# Tuning a nanobody against the HopJ type III effector protein

Target (the HopJ type III effector protein, possibly a single domain of it): MAQELLAQLQAGTAKFSDVLAYIEARYQHTPTAFQNGAQQNAATENQGSAKVFSFAKLQGLDQAQTLSLFAEHYASVLATPEGTDHQNIRQFMQNGWDGVKFEGQALTEK

Starting binder (a nanobody of 114 residues): QVQLVESGGGLVQAEGSLRLSCLVSGDIGFMYVLGWYRQAPGKQREFVARILFTGSITYADSVRGRFTISKDNSKKTLYLQMGSLQPEDTAVYYCRLLAFRSYWGQGTQVTVSS

Structure prediction before any mutation:
Amino acid sequence: MAQELLAQLQAGTAKFSDVLAYIEARYQHTPTAFQNGAQQNAATENQGSAKVFSFAKLQGLDQAQTLSLFAEHYASVLATPEGTDHQNIRQFMQNGWDGVKFEGQALTEK
Amino acid sequence: QVQLVESGGGLVQAEGSLRLSCLVSGDIGFMYVLGWYRQAPGKQREFVARILFTGSITYADSVRGRFTISKDNSKKTLYLQMGSLQPEDTAVYYCRLLAFRSYWGQGTQVTVSS
């Protein structure tokens, strides 16, 4: 499942909106709060990140593969290593899976 | 398993040129930044130039117009062409790979005499 999406990202043919569409076609999303390193995310916040992290966890993706799912947003973070935007990406770069804790189940299979 | 090895440093007179190389080995994935940093004696390490996997390039203001960063994917080598060198460019130059974590080379000394 995830290998098709990763191949499109590597080929440069997928954007973040394509990643979200891929997930949303296959999973029912429930807004869910989660901690990611120093970033606290309420159920009303950053639910694109919630979808990516939950999907990546279900697919058993490692830290590098998970970051690539953020597509152009991860590229923007790489281009600005001194920046403070996209904290869910920056926190996941620093802490990996050890820093991620969900308060419930954000994705269920359709 | 990722290794970065710089070469090409040395002693050069002011207004001279040098080309630095950084050989990258290991699996670095497809989303990354390669860059050059430098550290003069008694100063903090500072950004010089970077190139993203997309080809997008950024230079520090102090080197813009004098230095050119490039990469050769077939040789897995990052380059820094340094022109119009001044004594203030004297430093140890480090190659950096940024993916989800940073990797650094050991550095190569560049000394610019007046």
């Amino acid at each position: 499942m995830a290998q098709e999406l990763l191949a499109q990202l590597q080929a440069g043919t997928a954007k973040f909106s394509d990643v979200l569409a891929y997930i949303e076609a296959r999973y029912q999303h429930t807004p869910t709060a989660f901690q990611n390193g120093a970033q606290q995310n309420a159920a009303t916040e950053n639910q694109g990140s919630a979808k990516v992290f939950s999907f990546a966890k279900l697919q058993g993706l490692d830290q590098a593969q998970t970051l690539s799912l953020f597509a152009e947003h991860y590229a923007s973070v790489l281009a600005t290593p001194e920046g403070t935007d996209h904290q869910n990406i920056r926190q996941f770069m620093q802490n990996g899976w050890d820093g991620v804790k969900f308060e419930g189940q954000a994705l269920t299979e359709k | 398993q990722v290794q970065l090895v710089e070469s090409g440093g040395g002693l050069v007179q002011a207004e001279g040129s040098l080309r630095l190389s950084c050989l990258v080995s290991g699996d670095i994935g497809f989303m990354y930044v390669l860059g050059w940093y430098r550290q003069a004696p008694g100063k903090q390490r500072e950004f010089v130039a970077r190139i993203l996997f997309t080809g997008s390039i950024t230079y520090a203001d102090s080197v813009r117009g004098r230095f050119t960063i490039s990469k050769d994917n077939s040789k897995k080598t990052l380059y820094l062409q340094m022109g119009s060198l001044q004594p203030e460019d004297t430093a140890v130059y480090y190659c950096r790979l940024l993916a989800f974590r940073s990797y650094w080379g050991q550095g190569t000394q560049v000394t610019v005499s007046s």

The site was largely helical, including target L9, Q10, S68, Y74, A75, L78, A79 and M93, with P81 and E82 in a loop. The nanobody met it with all three of its binding loops, CDR1, CDR2 and CDR3. Residues are numbered sequentially along each chain, not by an antibody scheme.

All structures and effects here came from a prediction model rather than from measurement, and real binding may differ. Each round tested one mutation on the parent, meaning the best design up to that point.

## Round 1: position 52

L to I at position 52, in CDR2, sharply decreased predicted affinity. The parent's L52 rested against target A79, whereas the variant had no reliable binding pose. Isoleucine is the same size as leucine but branches closer to the backbone, so shape may matter here as well as hydrophobicity.

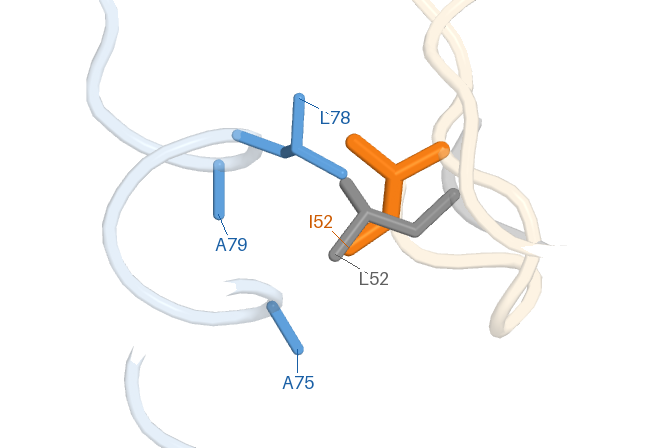
L to I at binder position 52 near target A75, L78 and A79, with the old side chain gray, the new one orange and target residues blue. In every panel, a dashed line is a polar contact in that particular model; the text counts only contacts that most of the models share.

## Round 2: position 28

I to S at position 28, in CDR1, had a strongly negative predicted effect. Binder I28 had no consistent contact with the target, yet the serine variant could not be placed with confidence. The contacts do not explain this, though the isoleucine may have supported the loop from within.

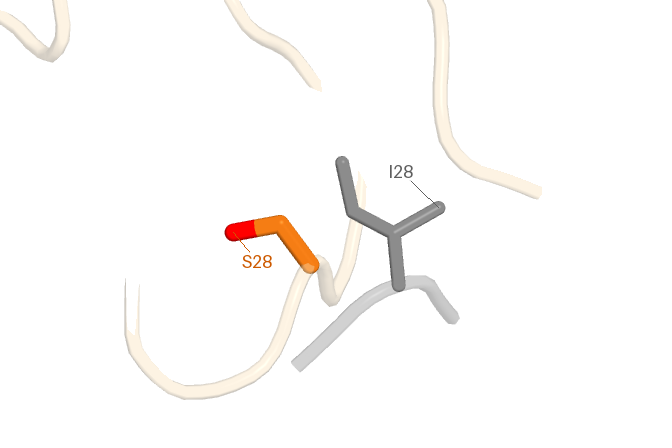
I to S at binder position 28, with no target residue close enough to be drawn.

## Round 3: position 33

V to F at position 33, in CDR1, was expected to reduce affinity. The ring kept valine's contact with target L78 and also reached P81, but its neighbours' contacts changed. Binder M31 traded target A75 for A71, while binder R50 left P81 to lie against A79 and hydrogen bond to its backbone. Binder A99 lost its backbone hydrogen bond to target Y74. The extra bulk probably disturbed the fit more than the new contacts could repay.

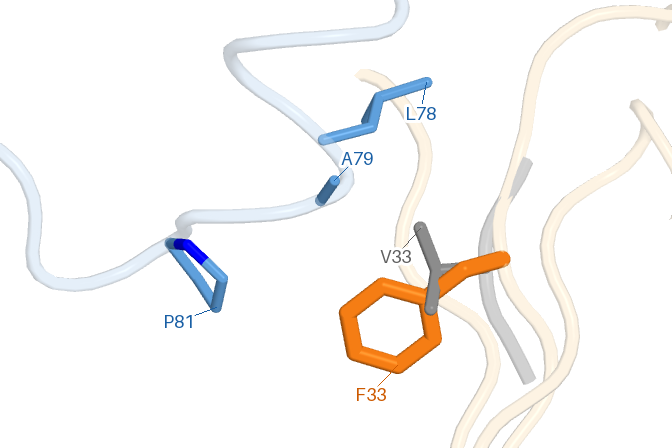
V to F at binder position 33, with target L78, A79 and P81.

## Round 4: position 96

With R to G at position 96, in CDR3, predicted affinity fell steeply. Binder R96 only grazed target P81, but no convincing complex emerged without it. Glycine removes a positive charge near the target loop bearing acidic E82 and makes the backbone more flexible; either could have contributed.

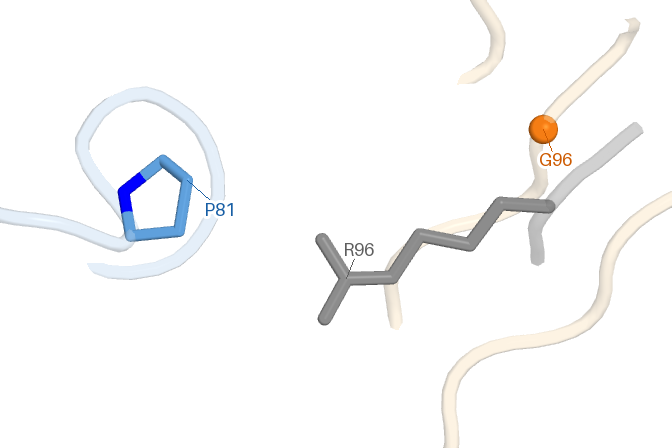
R to G at binder position 96, with target P81.

## Round 5: position 30

F to H at position 30, in CDR1, was far inferior by the score. Binder F30 lay against target L9, Q10 and S68, while the histidine variant's placement was uncertain. A smaller, more polar ring may be a poor cover for this patch.

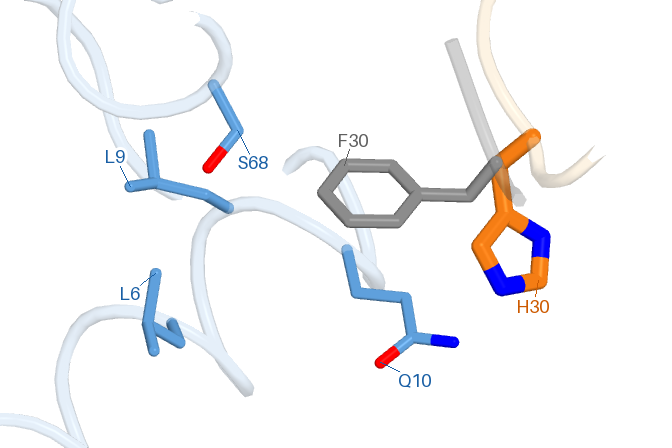
F to H at binder position 30, with target L6, L9, Q10 and S68.

## Round 6: position 53

F to E at position 53, in CDR2, was expected to reduce affinity greatly. The parent's ring sat on target A75, and the glutamate variant found no dependable pose. Alanine's methyl group offers nothing to pair with a negative charge, which probably made glutamate costly to bury.

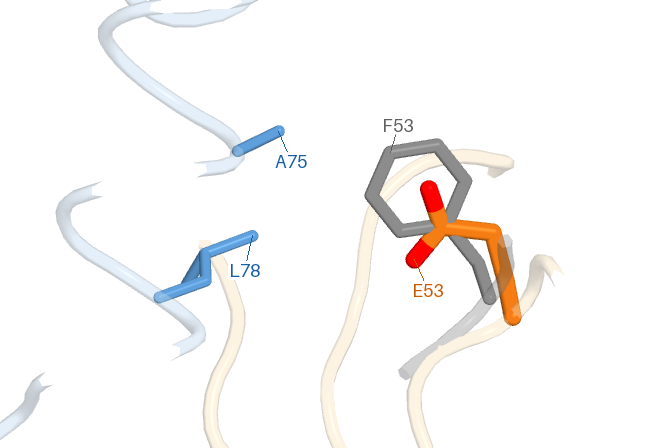
F to E at binder position 53, with target A75 and L78.

## Round 7: position 33

V to L at position 33 caused a large decrease in predicted affinity. Valine contacted target L78, but the leucine variant could not be positioned reliably. The space may suit a short side chain, although size alone cannot explain why the larger phenylalanine fared less badly.

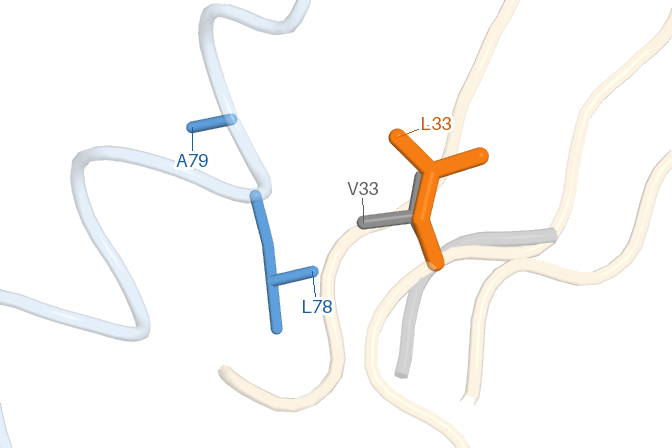
V to L at binder position 33, with the variant laid onto the parent's pose beside target L78 and A79.

## Round 8: position 52

The predicted effect of L to Y at position 52 was strongly negative. Leucine's fit against target A79 gave way to an uncertain pose. Together with the isoleucine result, this suggested a spot that suits leucine's outline better than either early branching or a bulky ring.

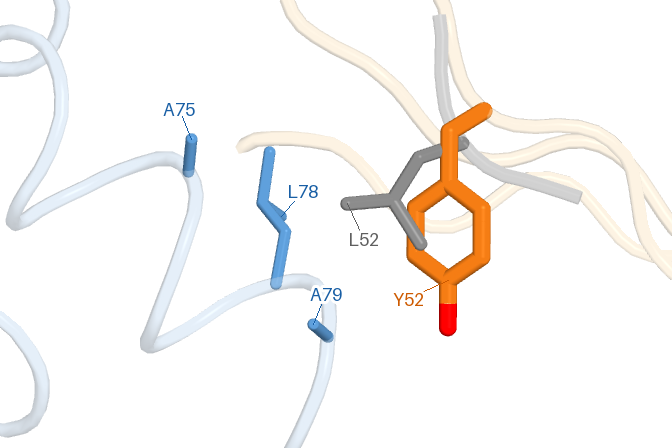
L to Y at binder position 52, with target A75, L78 and A79.

## Round 9: position 30

F to P at position 30 lowered predicted affinity substantially, and no trustworthy pose remained. Proline lacks the reach with which phenylalanine spanned target L9, Q10 and S68. It also restricts the backbone, so it may have distorted CDR1.

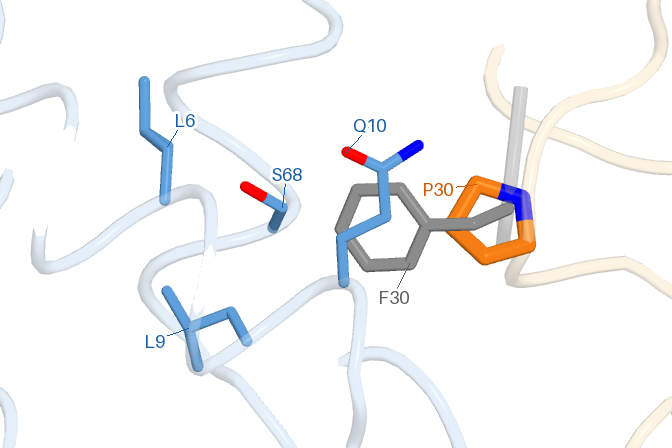
F to P at binder position 30, with target L6, L9, Q10 and S68.

## Round 10: position 100

F to G at position 100, in CDR3, increased predicted affinity. Removing the ring gave up contacts with target Q63 and A64, but the position kept its backbone hydrogen bond to target Y74, which needs no side chain. Binder A99 lost its own bond to Y74, while binder F53 gained contact with target L78, and binder L98 with target M93.

A smaller, more flexible residue may have let the loops settle more closely onto these hydrophobic side chains. The variant with G100 became the parent.

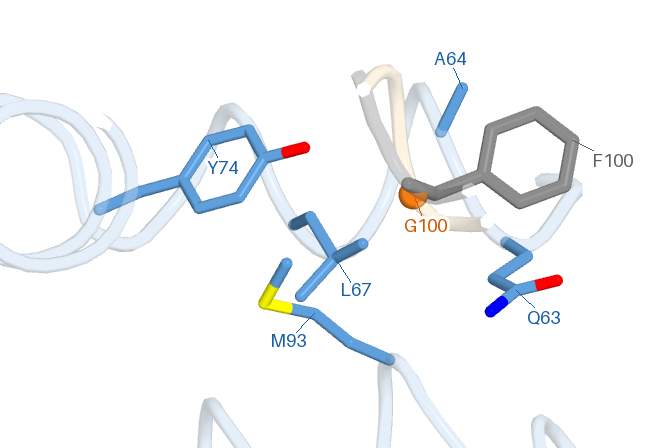
F to G at binder position 100, with target Q63, A64, L67, Y74 and M93.

## Round 11: position 33

V to I at position 33 was much inferior to the new parent by the score. Valine still touched target L78, but adding just one carbon left the binding pose in doubt. All three larger residues had now scored below valine, suggesting little spare room here.

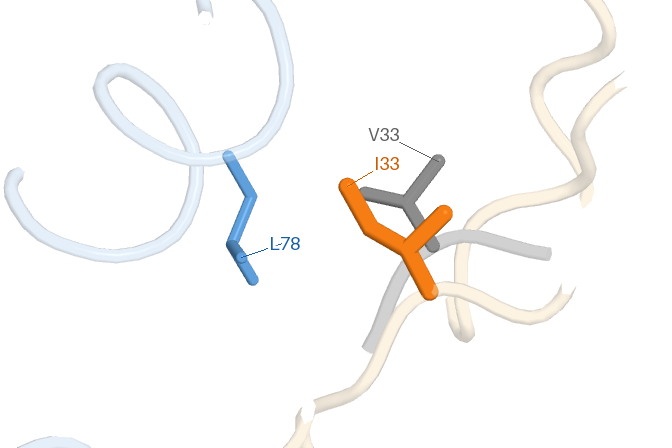
V to I at binder position 33, with target L78.

## Round 12: position 53

F to Y at position 53 was expected to enhance affinity. Phenylalanine had touched target A75 and L78; tyrosine kept only L78, and no new hydrogen bond appeared. The contacts therefore leave the gain unexplained. Unlike glutamate, tyrosine did preserve an uncharged ring for this nonpolar surface. Y53 was carried forward alongside G100.

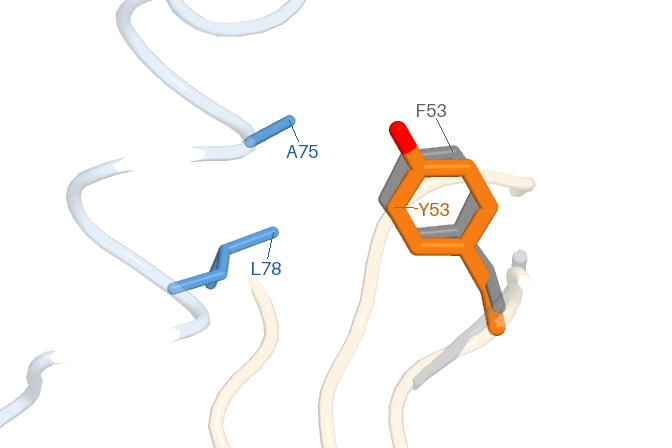
F to Y at binder position 53, with target A75 and L78.

## Round 13: position 30

Predicted affinity dropped markedly with F to S at position 30. Serine still touched target Q10 but no longer reached L9 or S68, and neighbouring binder M31 lost target A75. The ring apparently both covered its own patch and helped seat the next residue.

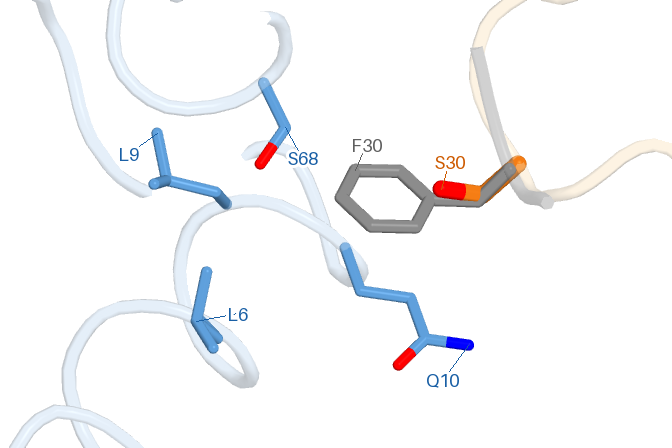
F to S at binder position 30, with target L6, L9, Q10 and S68.

## Round 14: position 30

F to G at position 30 had a negative predicted effect. Of the ring's partners, target L9, Q10 and S68, glycine only brushed Q10, and binder M31 again lost target A75. Reduced coverage was the likely cause, though the contacts do not show why glycine cost less than serine.

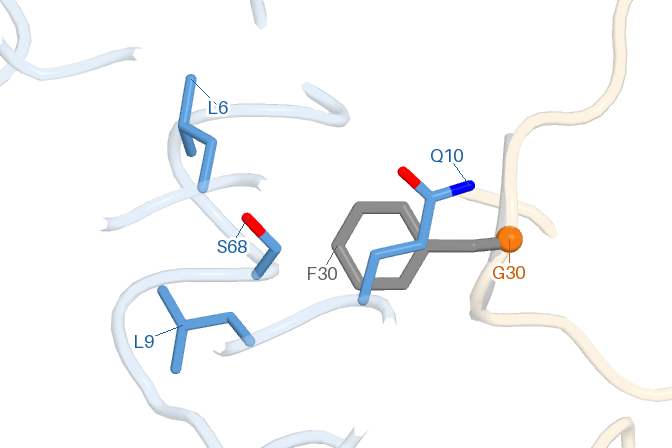
F to G at binder position 30, with target L6, L9, Q10 and S68.

## Round 15: position 32

Y to M at position 32, in CDR1, was expected to reduce affinity severely. Binder Y32 made only glancing contact with target L78, yet the methionine variant lacked a credible pose. So little contact hardly accounts for the loss; the rigid ring may instead have braced the binding loops.

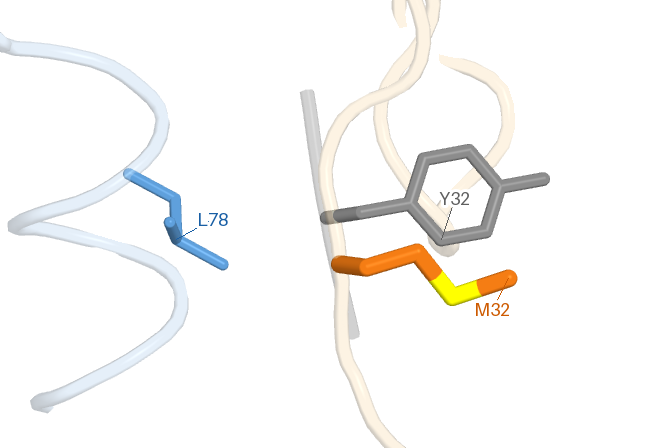
Y to M at binder position 32, with target L78.

## Round 16: position 30

F to W at position 30 proved superior by the score. Tryptophan lay against the same target residues as phenylalanine, L9, Q10 and S68, and binder Y53 regained contact with target A75. The broader ring system probably covered the patch more fully, consistent with the losses from every smaller residue tried. W30 joined Y53 and G100 in the parent.

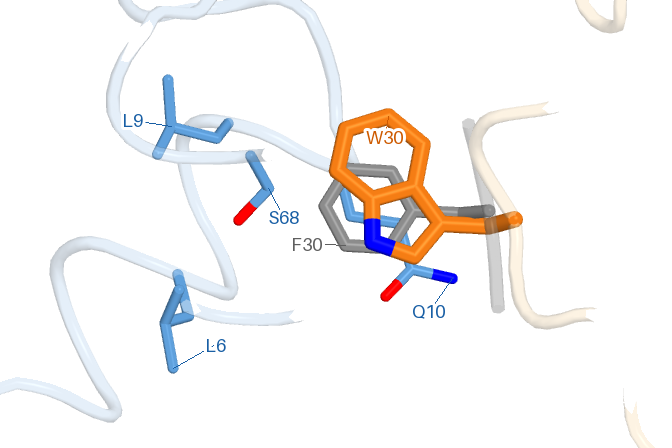
F to W at binder position 30, with target L6, L9, Q10 and S68.

## Round 17: position 30

W to H at position 30 produced a steep decrease in predicted affinity. Histidine stayed against target Q10 and formed a hydrogen bond to it, but gave up L9 and S68. The new bond apparently could not replace broad packing, perhaps because water already satisfies such polar groups in the unbound proteins.

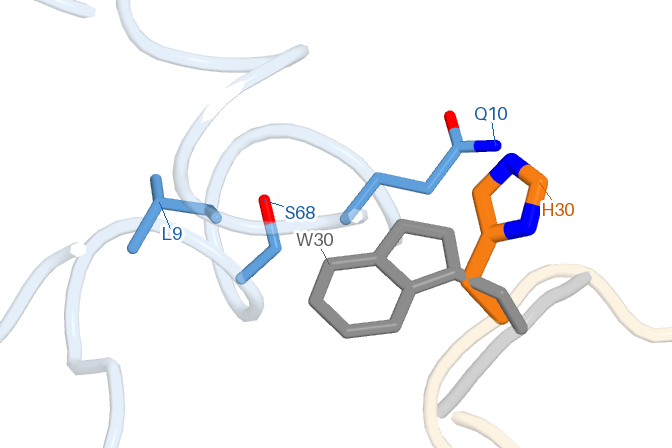
W to H at binder position 30, with target L9, Q10 and S68.

## Round 18: position 50

R to K at position 50, in CDR2, had a large negative predicted effect. In this parent, R50 rested on target P81 and formed a salt bridge with target E82. Lysine did neither, hydrogen bonding to the backbone of target A79 instead, and binder L98 also lost contact with P81. Since both residues are positive, arginine's longer reach and flat tip probably made the difference.

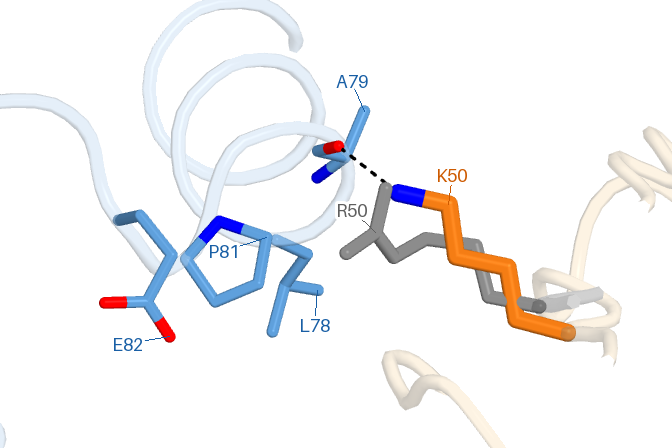
R to K at binder position 50, with target L78, A79, P81 and E82.

## The best design

The best design was the parent made in round 16, carrying F to G at position 100, F to Y at position 53 and F to W at position 30. It was far superior to the start by the score, and its interface was predicted with confidence.

Final sequence: QVQLVESGGGLVQAEGSLRLSCLVSGDIGWMYVLGWYRQAPGKQREFVARILYTGSITYADSVRGRFTISKDNSKKTLYLQMGSLQPEDTAVYYCRLLAGRSYWGQGTQVTVSS

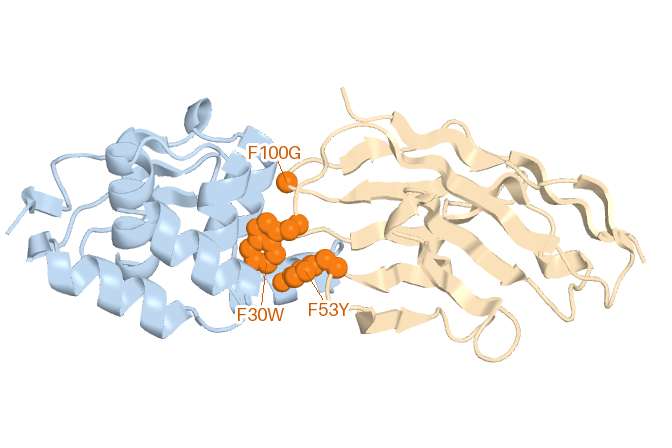
The whole final complex, with the target pale blue, the binder pale orange and the side chains that differ from the start as orange spheres.

## What this target wants from a binder

The predictions favored a large aromatic residue at binder position 30, with tryptophan the best tried, covering target L9, Q10 and S68. Beside it, binder M31 contacted target S68, Y74 and A75, although it was never varied.

Along target A75, L78 and A79, they favored closely fitted, largely nonpolar side chains: compact valine at binder position 33, leucine at 52 and tyrosine at 53. In CDR3, the untested L98 lay against target L78, P81 and M93, while glycine was preferred to phenylalanine at 100, where the backbone bonded to target Y74. Arginine was favored at binder positions 50 and 96, both of which formed salt bridges with target E82 in the final model.

The predictions argued against small or polar residues at binder position 30, enlarging 33, reshaping 52, a negative charge at 53 and lysine at 50. They also favored keeping binder I28 and Y32, whose replacements were costly even though both residues had little contact with the target.